# Reading a minibinder interface through its mutations

The target is an SRPBCC domain-containing protein, or possibly one domain of it, from a Tissierellia bacterium.

Target sequence: MNQVILKQFDVMSDQSLVFKYFIEEDKLREWLCYEAVTDPYVDGRYELYWEPDEDHQNSTEGCRITVFEKPYLIAFDWKGPRSLDAIMNQGDPLTHVSVMLYPLAGDRTRLILQHSGFGEGEDWQRARMFFNQAWELALQRLVKLFEK

The starting design is a 94-residue minibinder: RILSSSEVSVIPVDVEFEDGIVTSIKAVVLILDFVVFLDEDNIIEITKNSDGTNTVKFRVEPEDKNGKIYTFIIDLTVEKGKPTPTLEVEELDN

Modelled complex:
């Protein structure tokens, strides 16, 4: 069984701008999350929140950037919502997301996202099913921001 | 009964608007042990709220591994330009 989520999209913008959409807090709020707290360097924060004024049950609070190579590559730890807390959020280890940007002709960018570290069992299968669709929907939203 | 915030989760939705009203919506929601995929086929009502948001009401009937069928009413309230909805889920009695 494939334990890795892999997504590929072509974005109608240059890679420097697309990269900002993975690190700048105001840009993350356009397509991915309600609120973001990020520090643009390795071991910087990558804390995304999906609900206002909540106890942060659905967030990546505590997640860190693991790779930061602007404008080509950003990677970070990931967490799941509270219902997946026992398997995803204990730091043993966390799942991990990497985003690679490859420049294409015509000021276009190929985006490749990998989400890895899903374990075995029914709960992990549900987590993988959820995030596979969640990334698809979120990345479609990102692509649409640049469509003309 | 209304499910608690610890029993449900949603992340960014893919939504389209025309003239301030939702015309297309796709979402994935965690409800208890279910991963539920939502689209236009599940919609039973769309309400344009006075604040300009839309509440899209869905009905789904997932089956667990023991064959028990649940009925959930799912309200997603969405706003143009914001990727994250608010969510309420009601489980109906059989």
């Amino acid at each position: 069984m494939n334990q890795v989520i892999l997504k590929q999209f072509d974005v109608m913008s240059d890679q420097s701008l697309v990269f900002k959409y993975f690190i700048e807090e105001d840009k993350l709020r356009e397509w991915l999350c309600y609120e973001a707290v990020t520090d643009p360097y390795v071991d910087g924060r990558y804390e995304l929140y999906w609900e206002p004024d909540e106890d942060h049950q659905n967030s990546t609070e505590g997640c860190r950037i693991t790779v930061f190579e602007k404008p080509y590559l950003i990677a970070f730890d990931w967490k799941g919502p509270r219902s997946l807390d026992a398997i995803m959020n204990q730091g043993d280890p966390l799942t991990h997301v990497s985003v690679m940007l490859y420049p294409l002709a015509g000021d276009r960018t190929r985006l490749i996202l990998q989400h890895s570290g899903f374990g075995e069992g029914e709960d992990w299968q549900r987590a993988r099913m959820f995030f596979n669709q969640a990334w698809e929907l979120a990345l479609q939203r990102l692509v649409k921001l640049f469509e003309k | 009964r209304i499910l608690s915030s610890s029993e449900v989760s949603v992340i960014p939705v893919d939504v389209e608007f025309e003239d301030g009203i939702v015309t297309s919506i796709k979402a994935v929601v965690l409800i208890l042990d279910f991963v539920v995929f939502l689209d236009e086929d599940n919609i039973i009502e769309i309400t344009k709220n006075s604040d300009g948001t839309n509440t899209v009401k869905f009905r789904v009937e997932p089956e667990d591994k023991n064959g028990k069928i649940y009925t959930f009413i799912i309200d997603l309230t969405v706003e143009k330009g914001k990727p994250t909805p608010t969510l309420e889920v009601e489980e109906l009695d059989n």

The site on the target includes a helical stretch from Arg126 to Lys144, with hydrophobic residues between its basic ends. The target's Arg29 to Tyr34, Trp50 and the loop from Pro81 to Leu84 also contribute.

Every structure and binding outcome here comes from computation, and none from experiment. Each step mutates the binder and compares the variant with the baseline, meaning the best design so far.

## 1. Ser6Tyr

Ser6, in a binder loop, rests against the target's Arg82. Tyrosine is predicted to weaken affinity greatly. It keeps that contact and adds a hydrogen bond to Arg82, but the binder's Pro83 loses contact with the target's Arg141. The bulky ring may shift the binder, at a cost the new bond cannot repay.

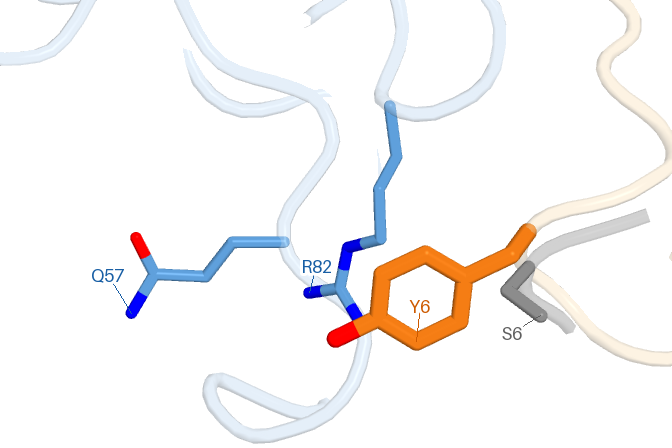
Ser6Tyr near the target's Gln57 and Arg82, with the old side chain gray, the new one orange and target residues blue. Only one of the repeated predictions is pictured each time, with dashes for its possible hydrogen bonds; the discussion ignores those that don't recur across predictions.

## 2. Val28Leu

Val28 lies on the binder's third strand, against the target's Phe130, Gln133 and Ala134. The Val28Leu variant is a much weaker predicted binder than the baseline. It has no reliable bound arrangement. Valine is compact and suits strands, and the longer leucine probably cannot fit so close to the helix.

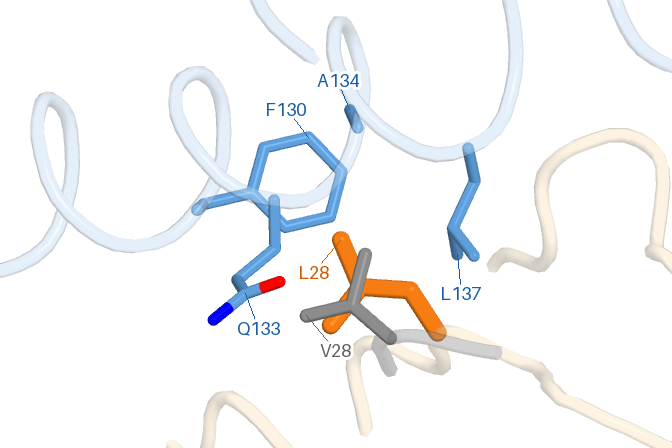
Val28Leu with the target's Phe130, Gln133, Ala134 and Leu137.

## 3. Leu30Met

On the same strand, Leu30 touches the target's Pro81, Leu84 and Phe130. Between the baseline and Leu30Met, neither is clearly the better predicted binder, so leucine stays. Methionine loses Pro81 but still reaches Leu84 and Phe130. A hydrophobic side chain of similar size apparently serves about as well.

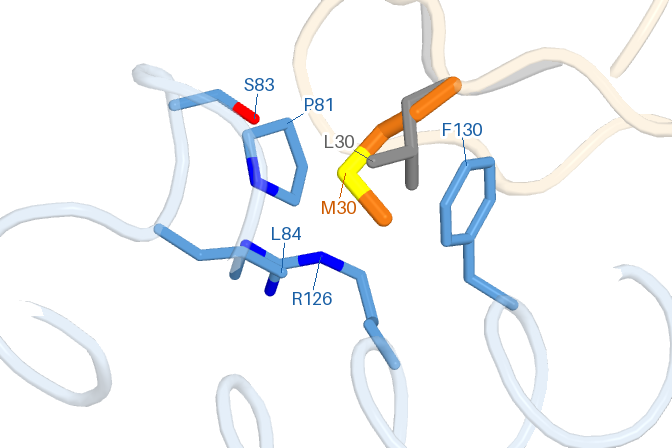
Leu30Met with the target's Pro81, Leu84 and Phe130.

## 4. Val13Glu

The binder's loop residue Val13 hydrogen-bonds through its backbone to the target's Arg141. Glutamate here lowers predicted affinity sharply. It only grazes the target's Leu137 and Arg141, forming no salt bridge, and the backbone bond disappears. The binder's Ile11, Pro12 and Lys65 also lose their respective contacts with the target's Ala134, Leu32 and Glu122. Since a backbone bond needs no particular side chain, the loop has probably moved.

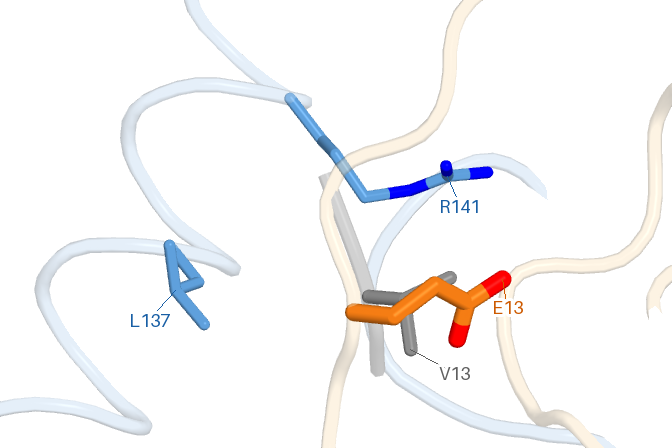
Val13Glu with the target's Leu137 and Arg141.

## 5. Pro83Gly

Pro83, in another binder loop, nestles against the target's Arg29, Glu30, Trp31, Cys33 and Arg141. The glycine variant is expected to bind far more weakly than the baseline. Its placement on the target becomes uncertain. Glycine removes both the ring's packing surface and its restraint on the backbone, and either loss could matter.

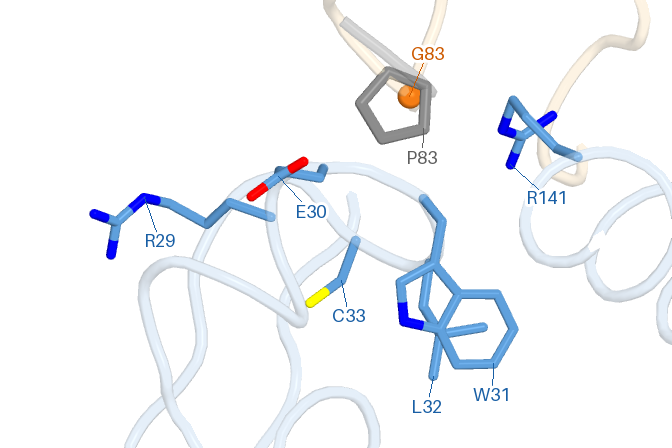
Pro83Gly with the target's Arg29 to Cys33 and Arg141.

## 6. Ala27Leu

Ala27, on the binder's third strand, only brushes the target's Leu137. Of the baseline and Ala27Leu, the baseline is by far the better predicted binder. Leucine gains no real contact, while the binder loses Asp14's packing with the target's Leu137 and Asp33's backbone bond to the target's Arg126. The added bulk may disturb the binder's own sheet.

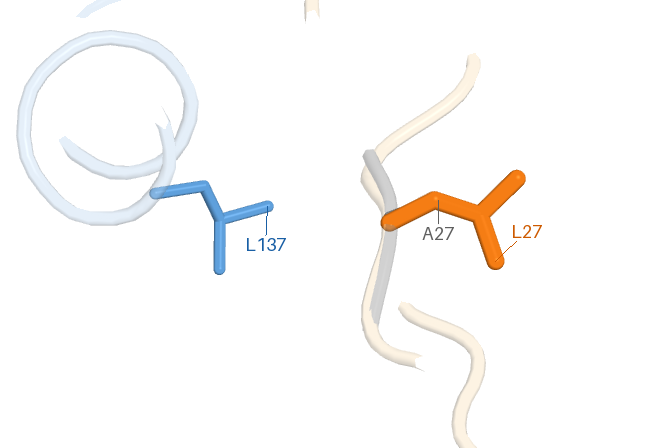
Ala27Leu beside the target's Leu137.

## 7. Lys26Tyr

Next along the strand, the binder's Lys26 also makes only glancing contact with the target's Leu137. Tyrosine causes a large fall in predicted affinity. No dependable complex emerges, so contacts cannot explain the result, though a rigid ring may fit poorly where a flexible lysine can bend aside.

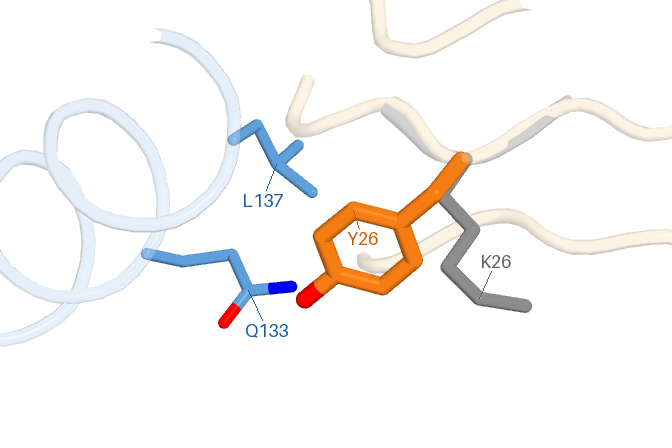
Lys26Tyr overlaid on the baseline pose, with the target's Gln133 and Leu137.

## 8. Ser5Asp

Ser5, in a binder loop, hydrogen-bonds to the target's Gln57. The Ser5Asp variant is a weaker predicted binder than the baseline. Aspartate makes no lasting contact with the target. It may be unable to replace the serine hydroxyl, which can donate a hydrogen bond as well as accept one.

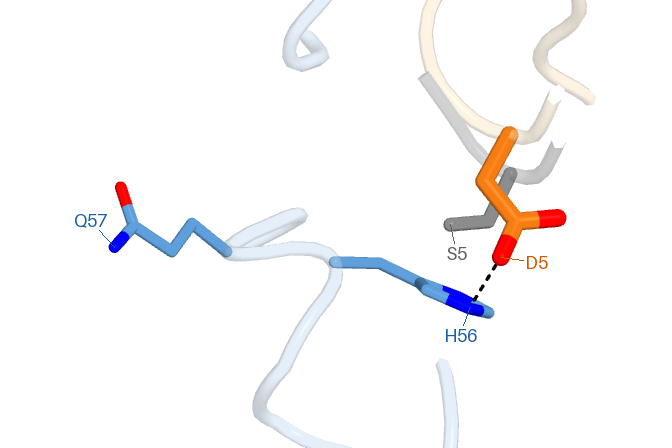
Ser5Asp near the target's His56 and Gln57.

## 9. Pro83Ser

The binder's Pro83, seated against the target's Arg29, Glu30, Trp31, Cys33 and Arg141, now becomes serine. Of the two designs, the baseline is predicted to bind much better. Serine touches the target's Trp31 and hydrogen-bonds to the Cys33 backbone, but loses the other partners. The binder's Asp14 packing and Asp33 backbone bond are lost as in step 6. Together with glycine, this suggests that proline's shape and rigidity are hard to replace.

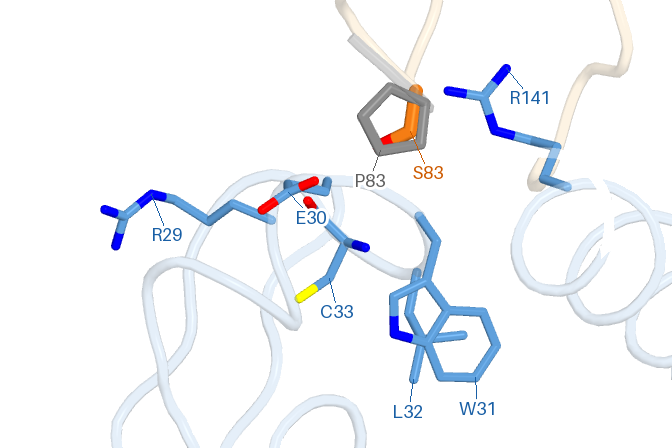
Pro83Ser with the target's Arg29 to Cys33 and Arg141.

## 10. Val35Trp

Val35, on the binder's fourth strand, sits against the target's Arg126, Met129 and Phe130. Tryptophan severely weakens predicted affinity. The variant finds no convincing position on the target. Valine already meets the helix, so there is probably no room for an indole ring.

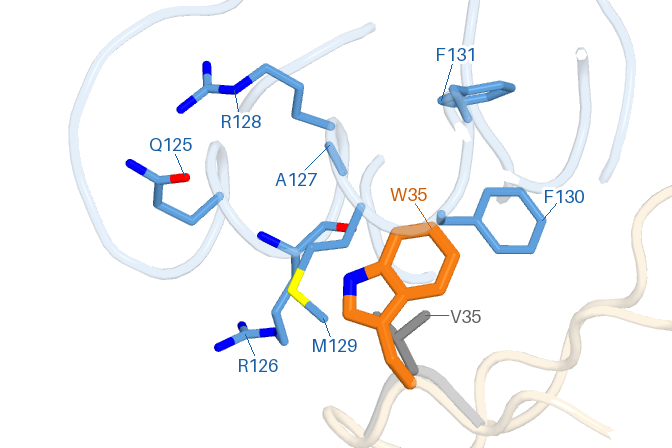
Val35Trp overlaid on the baseline pose, with the target's Gln125 to Phe131.

## 11. Val15Asp

Val15, on the binder's second strand, scarcely reaches the target's Arg141. The Val15Asp variant is a stronger predicted binder and becomes the baseline. Aspartate forms a salt bridge with Arg141, and the binder's Ile11 gains contact with the target's Phe131. The charge pair is the likely benefit. Comparison with Val13Glu suggests that an acid near this arginine helps only when suitably placed.

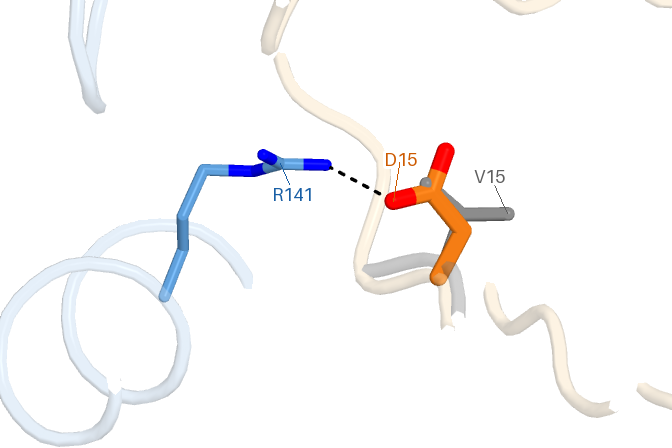
Val15Asp beside the target's Arg141.

## 12. Lys65Ser

The binder's loop residue Lys65 pairs with the target's Glu122 in the starting design, but has no steady partner in the current baseline. Of the baseline and Lys65Ser, the variant is the better predicted binder, and it carries forward with Val15Asp. Serine has no steady target contact either. Elsewhere, the binder's Val10 regains a backbone bond to the target's Asn58, while Ile11 loses the Phe131 contact. These distant changes offer no clear explanation.

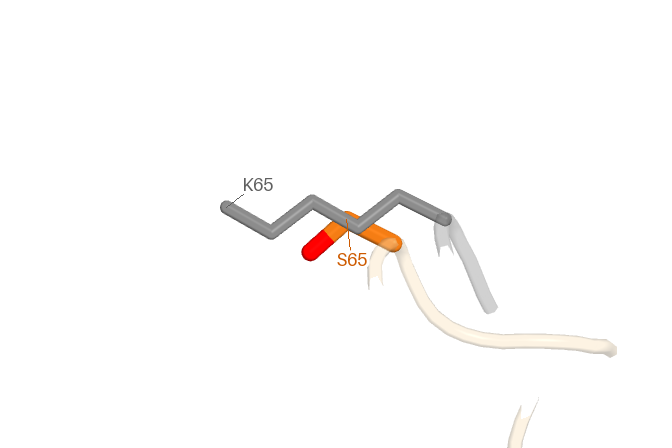
Lys65Ser, with no target residue close enough to be drawn.

## 13. Asp14Leu

Asp14, on the binder's second strand, packs against the target's Leu137 and forms a salt bridge with its Lys144. Leucine leaves predicted affinity about the same, so aspartate stays. The new side chain touches the target's Leu137, Gln140, Arg141 and Lys144. Broader packing appears to offset the lost charge pair.

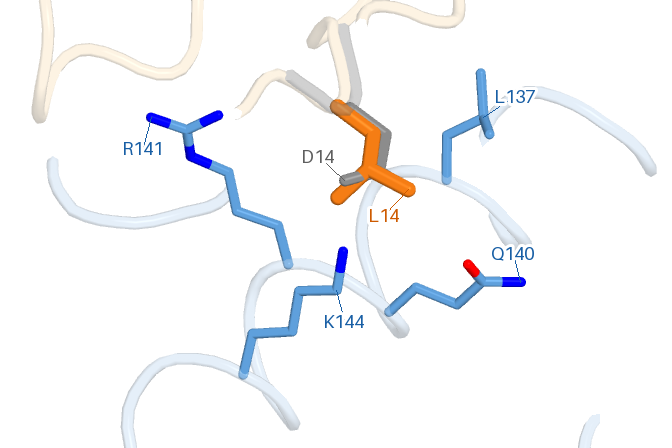
Asp14Leu with the target's Leu137, Gln140, Arg141 and Lys144.

## 14. Glu16Asp

Further along that strand, Glu16 both packs against the target's Lys144 and forms a salt bridge with it. The Glu16Asp variant is a far weaker predicted binder than the baseline. The salt bridge survives, but the packing goes, as does a contact between the binder's Lys26 and the target's Leu137. The shorter acid may have to pull the strand out of position to reach its partner.

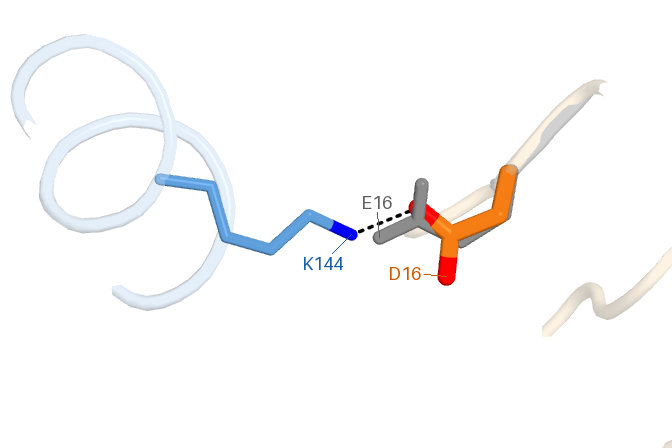
Glu16Asp beside the target's Lys144.

## 15. Ile11Gly

Ile11, in a binder loop, packs against the target's Trp50, Phe130 and Ala134. Between the baseline and Ile11Gly, the prediction favors the variant, which becomes the new baseline. Glycine only skims Phe130 and Ala134. The binder also loses Val10's bond to the target's Asn58 and Pro12's contact with the target's Trp50, while its Pro83 gains the target's Leu32. The contacts alone do not explain the improvement, but glycine may relieve crowding or backbone strain.

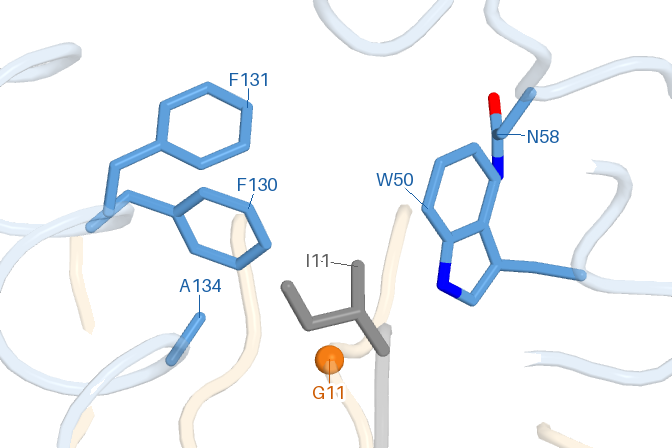
Ile11Gly with the target's Trp50, Asn58, Phe130 and Ala134.

## 16. Leu30Ala

In this baseline, the binder's Leu30 contacts the target's Leu84 and Phe130. Alanine greatly reduces predicted affinity, so leucine stays. The variant has no well-defined bound pose. Since methionine is tolerated in step 3, the position probably needs enough hydrophobic bulk to reach both target residues.

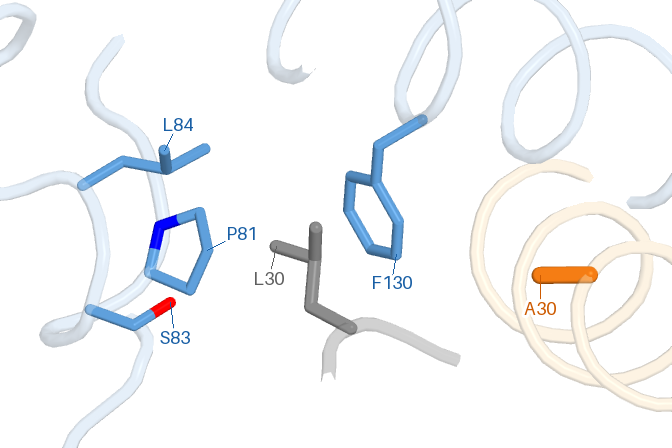
Leu30Ala overlaid on the baseline pose, with the target's Pro81, Ser83, Leu84 and Phe130.

## What this target wants from a binder

The best design carries Ile11Gly/Val15Asp/Lys65Ser. It is predicted to bind far better than the starting design, and its interface is modelled with confidence.

Final sequence: RILSSSEVSVGPVDDEFEDGIVTSIKAVVLILDFVVFLDEDNIIEITKNSDGTNTVKFRVEPEDSNGKIYTFIIDLTVEKGKPTPTLEVEELDN

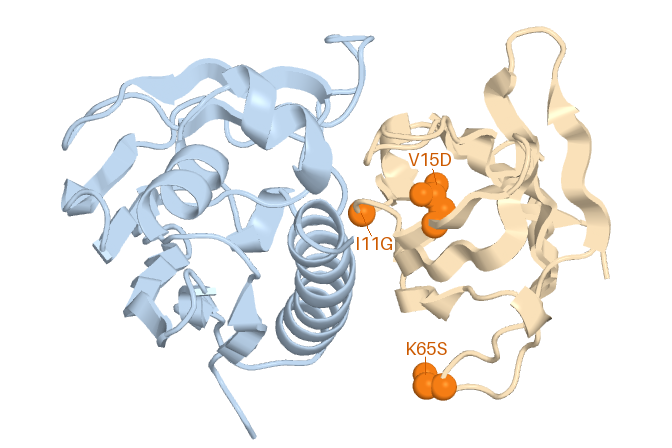
The final complex, with the target pale blue, the binder pale orange and the side chains that differ from the start as orange spheres.

The predictions favor closely fitted hydrophobic side chains around the target's Phe130. That means compact valines at binder positions 28 and 35, and leucine or methionine at 30. They also favor the binder's Pro83 against the target's Arg29 to Leu32 and Arg141.

At the basic end of the target helix, they favor acids with the right placement and reach: the binder's Asp15 for Arg141 and its Glu16 for Lys144. Binder position 14 accepts aspartate or leucine, while Val13 preserves a backbone bond to Arg141. At the other end, the binder's Asp33 pairs with the target's Arg126, although no mutation tests it. Glycine at binder position 11 and serine at 65 are favored for less certain reasons.

The predictions argue against the bulkier replacements tried at binder positions 6, 26, 27, 28 and 35, the acids tried at 5 and 13, shortening Glu16 or Leu30, and trading Pro83 for glycine or serine. A new contact is best judged alongside what the rest of the interface loses.